Residue replacements in a nanobody directed at Cas2

The nanobody covered a helical, largely basic surface and an adjoining strand of the CRISPR-associated endoribonuclease Cas2 from Chloroflexota. All structures were modeled, and every binding effect was a prediction drawn from them, not a measurement.

Target sequence: MVAGQFVVVAYDVPDDRRRERLHKALLNYGTPVQYSLFECLADEEELKRMKKQVQRIIKPRLDHVRYYYLCKACVKRIESTLGPEVAHEVEVLVV

Starting nanobody: QVQLQESGGGLVQPGGSLRLSCAASGLTSDWQSMSWYRQAPGKERELVATTGLRGGSPQYADSVKGRFTISRDNAKNTVSLQMNSLKPEDTAVYYCNLFNVDDDDFEDYWGQGTQVTVSS

Structure prediction before any mutation:
Amino acid sequence: MVAGQFVVVAYDVPDDRRRERLHKALLNYGTPVQYSLFECLADEEELKRMKKQVQRIIKPRLDHVRYYYLCKACVKRIESTLGPEVAHEVEVLVV
Amino acid sequence: QVQLQESGGGLVQPGGSLRLSCAASGLTSDWQSMSWYRQAPGKERELVATTGLRGGSPQYADSVKGRFTISRDNAKNTVSLQMNSLKPEDTAVYYCNLFNVDDDDFEDYWGQGTQVTVSS
């Protein structure tokens, strides 16, 4: 089992159809934790696939996507007032 | 050509249960998520539940957490939605969704929908 990298994906996609497609693609890699915010756990090959899929969905002149790569120590420091499950707690589910 | 076939809808009293099923055919790879959406008349379609990546944690809309359970059978390429403690607010057409992210087939696929009606 390959340990995944924790990546937060934040996006601003005004178009409803592109935003819905982006949401569905990101569901293959992570958990939607807030509006337009995903916490993803993926190895290097999965990250390449995810970014390729994102690129095919968005229009770069209109849409904005940011990737935040967090180390394991930083992931352990994530705090939430509502207590949503942090994606690193499910890393063993990717097989 | 991917095709999705839903079944299991019907009329049920509040507090009752239904089990929906969705069978997928025509898949060329096994790297996809499968989801249930619902749409009540005059409302926007909403995500109800989705399977995680290869056994990942299922995701649920807040309105159905604790009542609905999504499960999948990879050998049969089916996904099911067990709906317990049904409420009138759950009345909708339920759609199975697959977003295929293969390089040669980058499309959403939807079933025809199955009606769930919760009424006394």
């Amino acid at each position: 089992m390959v340990a995944g990298q924790f990546v937060v994906v934040a996006y601003d996609v005004p178009d409803d159809r592109r935003r819905e497609r982006l949401h569905k693609a990101l569901l293959n890699y992570g958990t939607p934790v807030q509006y337009s915010l995903f916490e993803c756990l993926a190895d290097e090959e999965e990250l390449k696939r995810m970014k390729k899929q994102v690129q095919r969905i968005i229009k770069p002149r209109l849409d904005h996507v940011r990737y935040y790569y967090l180390c394991k120590a930083c992931v352990k420091r994530i705090e939430s007032t509502l207590g949503p499950e942090v994606a690193h707690e499910v890393e063993v589910l990717v097989v | 050509q991917v095709q999705l076939q839903e079944s299991g809808g019907g009329l049920v009293q509040p507090g009752g249960s239904l089990r929906l099923s969705c069978a997928a055919s025509g898949l060329t790879s096994d790297w996809q998520s499968m989801s249930w959406y619902r749409q009540a008349p005059g409302k926007e379609r909403e995500l109800v539940a989705t399977t995680g990546l290869r056994g990942g944690s299922p995701q649920y809309a807040d309105s159905v957490k604790g009542r609905f359970t999504i499960s999948r059978d990879n050998a049969k390429n089916t996904v099911s939605l067990q709906m317990n403690s049904l409420k009138p607010e759950d009345t909708a057409v339920y759609y199975c969704n697959l977003f295929n992210v293969d390089d040669d087939d980058f499309e959403d696929y939807w079933g025809q929908g199955t009606q769930v009606t919760v009424s006394s």

Numbering was sequential along each chain, not by an antibody scheme, and residues belong to the binder unless marked as the target's. Each candidate was built on and compared with the template, the best design up to that point.

The first candidate carried G52S in CDR2, where glycine had no stable contact with the target. Predicted binding improved, and it became the template. The serine only grazed target L27 and G30, but the pose shifted: S33 met target L27 and R54 met target Y29, while D103 lost its salt bridge to target R56. The gain may have come from this repositioning.

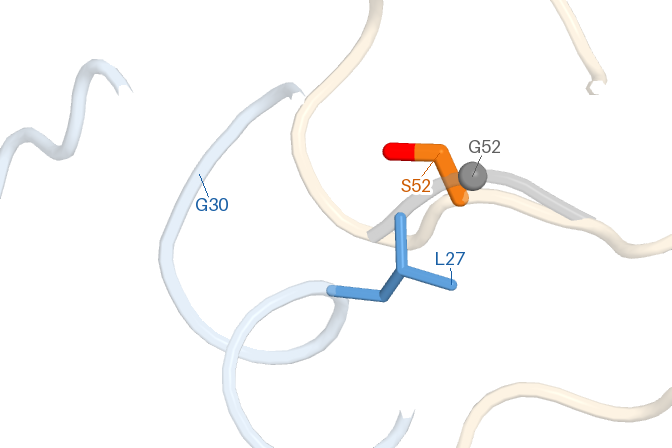
G52S near target L27 and G30, with the old binder laid onto the new pose, the old side chain gray, the new one orange and target residues blue. In every panel, a dashed line is a polar contact in that particular model; the text goes by what most predictions agree on, which may be fewer bonds.

F99W+D102E altered CDR3, where F99 lay against target R21, K24, A25 and I57, and D102 brushed target R56. Per the model, the pair probably impaired recognition severely. No reliable pose emerged. Tryptophan may have been too bulky, but this candidate could not separate the replacements.

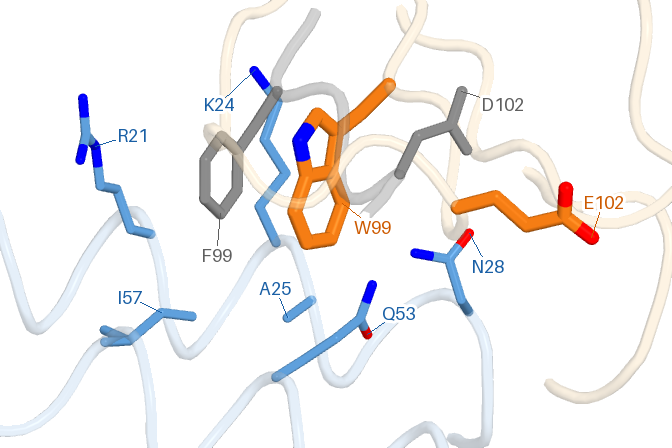
F99W+D102E with target R21, K24, A25, N28, Q53 and I57.

W31F replaced a CDR1 tryptophan that only skimmed target N28. Bearing it, the binder was predicted to bind about as strongly, and the template stayed. Phenylalanine rested on target N28, Y29 and R49, but the pose moved and S33 and L53 lost contacts, perhaps cancelling the gain.

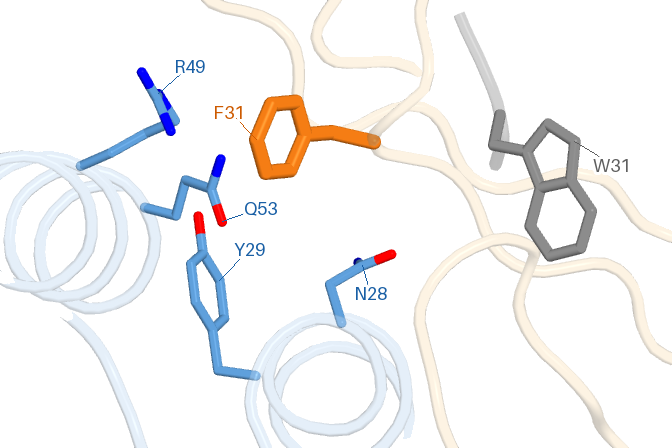
W31F with target N28, Y29, R49 and Q53, the old binder laid onto the new pose.

L53M+F106D exchanged a CDR2 leucine lying on target N28 and a CDR3 ring lying on target Q53, R56 and I57. Carrying both, the binder was greatly impaired in predicted binding. It had no dependable pose, and neither replacement could be blamed alone.

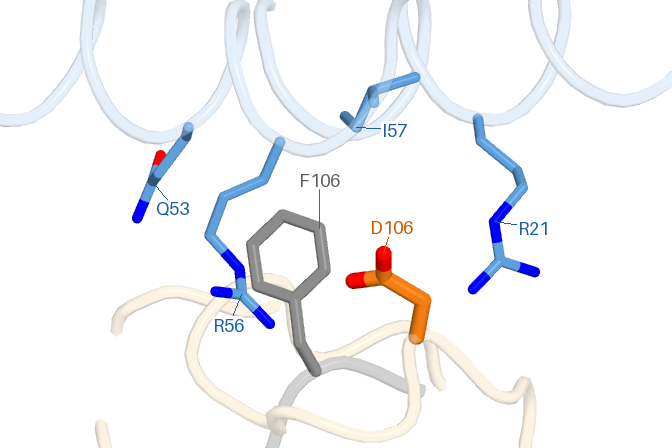
F106D with target R21, Q53, R56 and I57.

F99M put a flexible chain in place of the ring on target R21, K24, A25 and I57. With it applied, contact with the target was expected to weaken sharply. The model found no convincing pose, suggesting that hydrophobicity alone could not substitute for the flat ring.

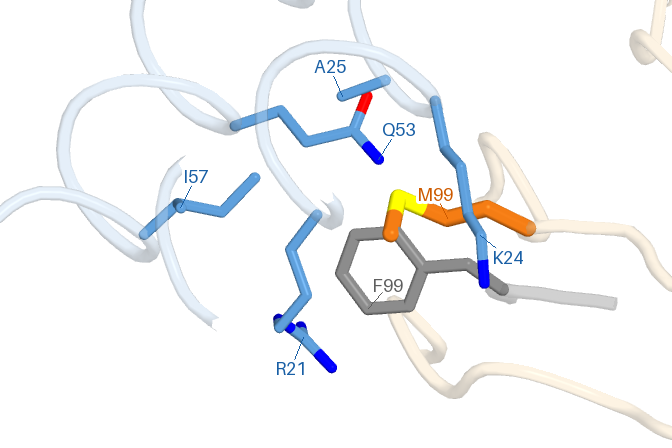
F99M with target R21, K24, A25, Q53 and I57.

D102E alone lengthened the acid that brushed target R56. This candidate roughly matched the template in predicted binding and was not kept. Glutamate made no lasting contact, and salt bridges were traded: D104 gained one as D103 and D108 each lost one. This tolerance pointed to F99W as the likely cause of the earlier pair's loss.

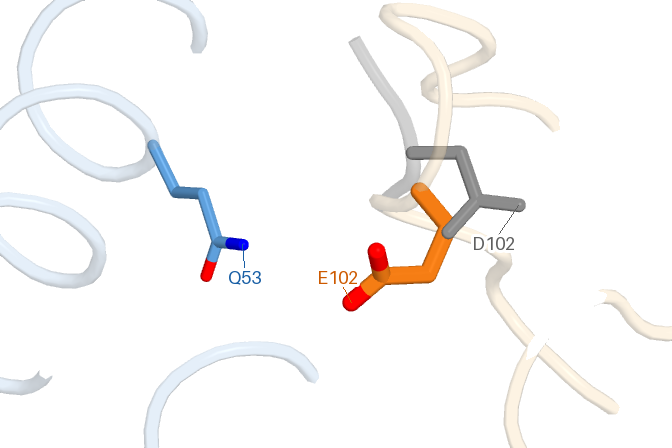
D102E with target Q53.

F99G removed the side chain covering target R21, K24, A25 and I57. Predicted binding worsened greatly, again without a reliable pose. Together, the variants suggested that this site needed phenylalanine's particular size and shape.

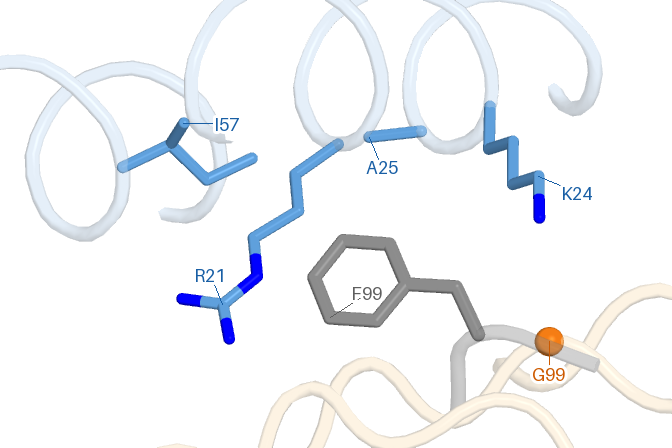
F99G with target R21, K24, A25 and I57.

G55I added a branched side chain in CDR2, where glycine had grazed target T31. Per the model, it probably enhanced recognition, and it joined G52S in the template. Isoleucine settled against target L27, N28, Y29 and L93, and W31 gained contacts with target N28, Y29 and R49. Covering this partly hydrophobic patch plausibly outweighed the contacts lost by S33 and L53.

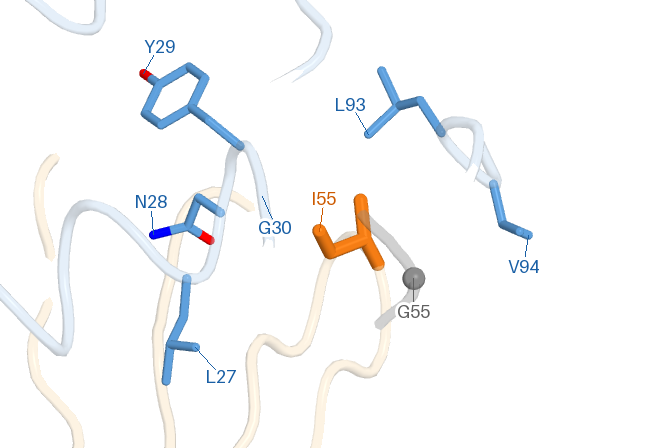
G55I with target L27, N28, Y29, G30, L93 and V94, the old binder laid onto the new pose.

R54A truncated a CDR2 arginine that formed a salt bridge with target E46 and a hydrogen bond to the backbone of target N28. The binder was then predicted to bind less strongly, so arginine stayed. Alanine only skimmed target L27, N28 and Y29, and the loss of both polar links was the likely cost.

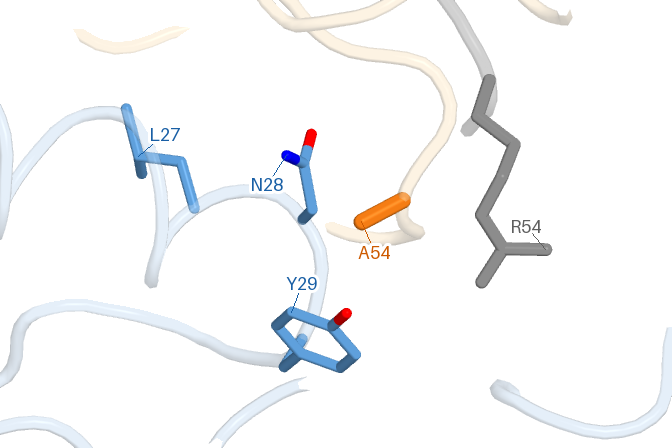
R54A with target L27, N28 and Y29, the old binder laid onto the new pose.

Q32N+S57N changed two lightly engaged residues, Q32 in CDR1 near target N28 and S57 in CDR2 near target L27, G30 and T31. Carrying both, the binder was improved in predicted binding and became the template. N32 remained marginal, whereas N57 lay against target T31 and hydrogen-bonded to it and to the backbone of target G30. An amide suits such a polar strand, although neither replacement was tested alone.

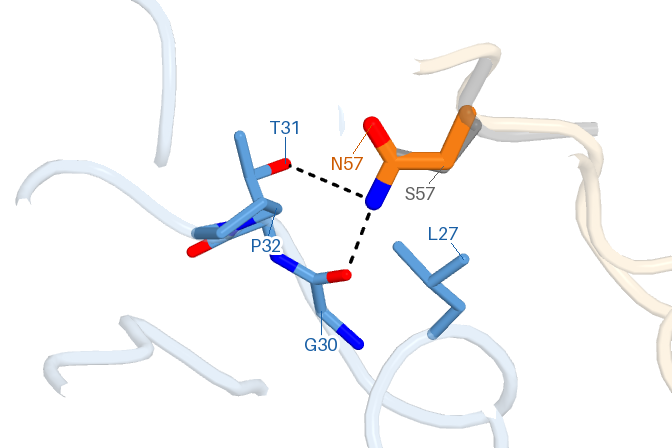
S57N with target L27, G30, T31 and P32.

F106W enlarged the ring resting on target Q53, R56 and I57. With it applied, contact was expected to weaken, and it was dropped. Tryptophan gained a backbone hydrogen bond with target R21 and stayed on target R56 and I57, but left target Q53, possibly because the larger ring fitted less well.

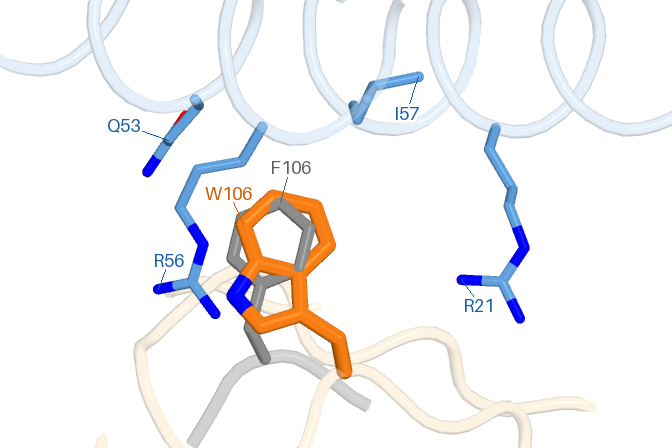
F106W with target R21, Q53, R56 and I57.

Q59Y replaced a CDR2 glutamine lying across target H23, L27 and P32. This candidate fell far below the template in predicted binding. Tyrosine kept target H23 and P32 but lost target L27, and the hydrogen bond from S52 to target N28 disappeared. The rigid ring may have disturbed the seating of CDR2.

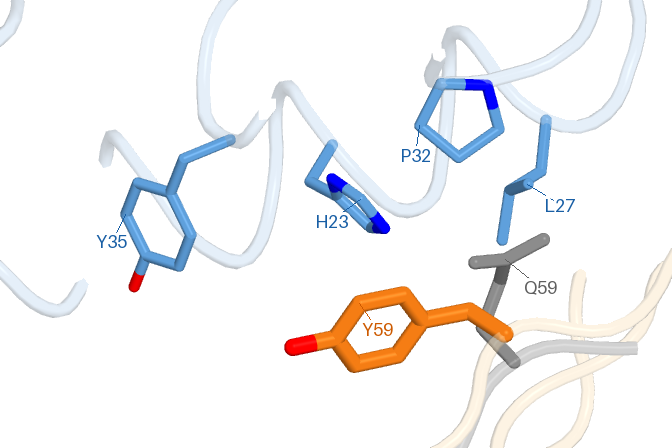
Q59Y with target H23, L27, P32 and Y35.

S33L replaced a CDR1 serine that sat against target K24 and hydrogen-bonded to its backbone. Predicted binding worsened greatly. Leucine reached target K24 and L27 but lacked the hydroxyl; T50 and S52 lost their hold on target L27, and N97 its hydrogen bond to target K24. The added bulk probably crowded a close fit.

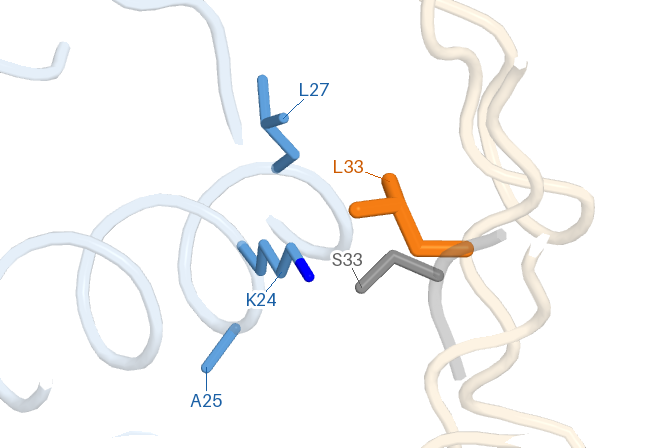
S33L with target K24, A25 and L27.

W31Y+D102N changed the ring on target N28, Y29 and R49 and the acid that brushed target R56. Per the model, recognition probably remained intact, and the template was unchanged. Tyrosine kept those contacts and added a hydrogen bond to target R49, while N102 only grazed target Q53. Both positions appeared to accept conservative changes.

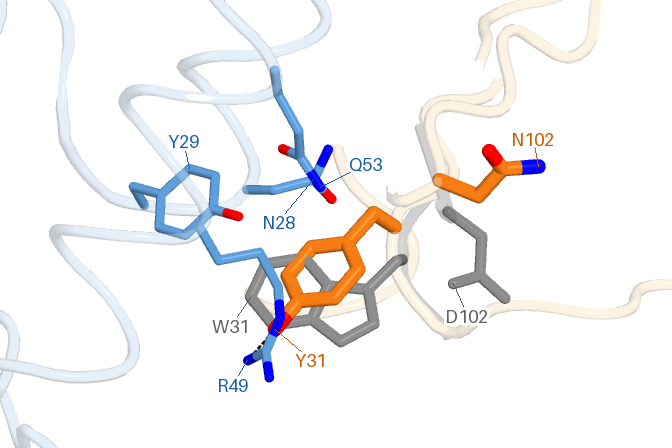
W31Y+D102N with target N28, Y29, R49 and Q53.

F106E substituted an acid for the ring on target Q53, R56 and I57. Bearing it, the binder had about the same predicted strength, and it was not adopted. E106 made backbone hydrogen bonds with target R17 and R21, and D102 gained a salt bridge to target R49. Rearrangement of CDR3 may have offset the lost packing. A ring was thus not essential, though the contacts did not explain the contrast with L53M+F106D.

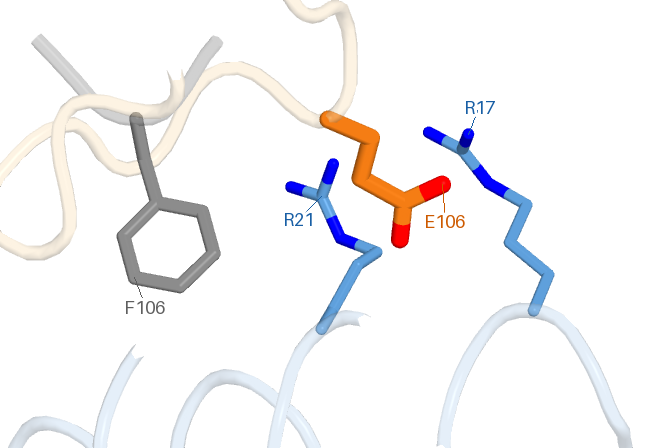
F106E with target R17 and R21, the old binder laid onto the new pose.

S35R+D102N altered residues that lightly touched target K24 and R56, respectively. Carrying the pair, the binder was severely impaired in predicted binding. N102 had no stable contact, while R35 pressed its positive charge close to target K24, with which S33 and Y37 both lost interactions. Repulsion and crowding were plausible causes, since D102N had been tolerated alongside W31Y, but S35R was not tested alone.

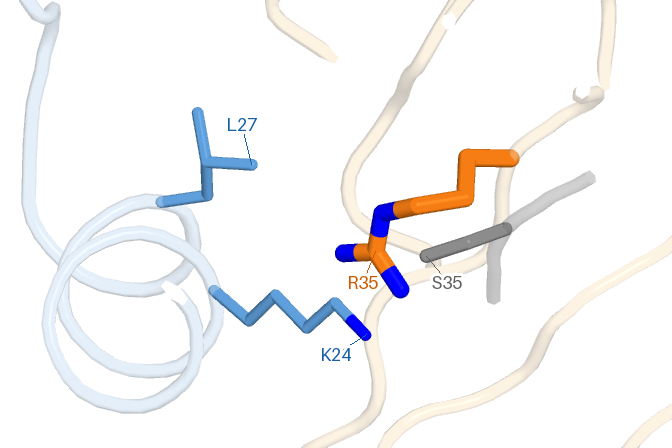
S35R with target K24 and L27.

S52E replaced the serine that lay against target L27 and N28 and hydrogen-bonded to the latter. With it applied, contact was expected to weaken sharply. Glutamate still touched both but lost the hydrogen bond, while S33 came away from target K24 and I55 from target L27. The site seemed to have room for a hydroxyl but not for a long, charged side chain.

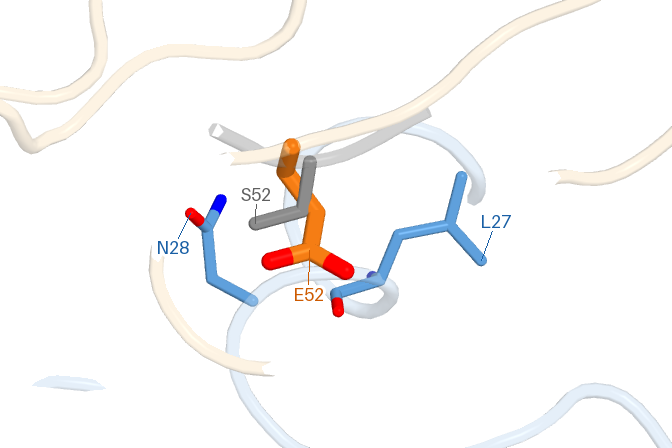
S52E with target L27 and N28.

The best design carried Q32N+G52S+G55I+S57N. It was predicted to bind far better than the starting nanobody, with moderate confidence in the modeled interface.

Final nanobody: QVQLQESGGGLVQPGGSLRLSCAASGLTSDWNSMSWYRQAPGKERELVATTSLRIGNPQYADSVKGRFTISRDNAKNTVSLQMNSLKPEDTAVYYCNLFNVDDDDFEDYWGQGTQVTVSS

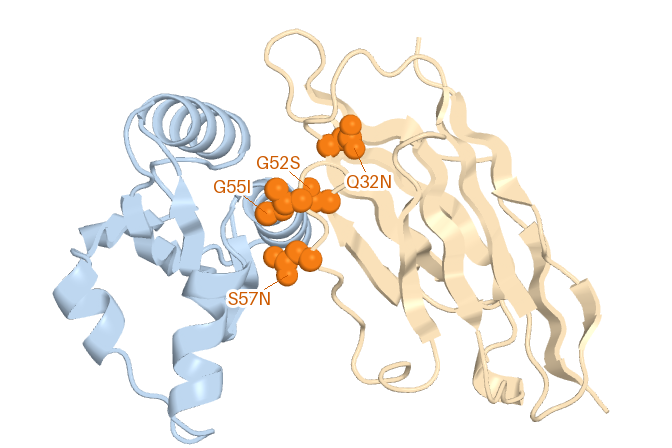
The final complex, with the target pale blue, the binder pale orange and side chains that differ from the start as orange spheres.

Overall, the predictions favored a closely fitted CDR2 over target L27 to P32: a small polar serine at 52, hydrophobic isoleucine at 55, glutamine at 59 and probably a hydrogen-bonding asparagine at 57, with R54 reaching target E46. They favored phenylalanine at 99 against target R21, K24 and I57, and small residues at 33 and probably 35 beside target K24, whose charge was met by D108 and by hydrogen bonds from Y37 and N97. Position 31 accepted each aromatic residue tried, 102 tolerated conservative changes, and 106 accepted phenylalanine or glutamate better than tryptophan. The changes to avoid were replacing F99, truncating R54, introducing bulkier side chains at 33, 52 or 59, and probably placing positive charge next to target K24.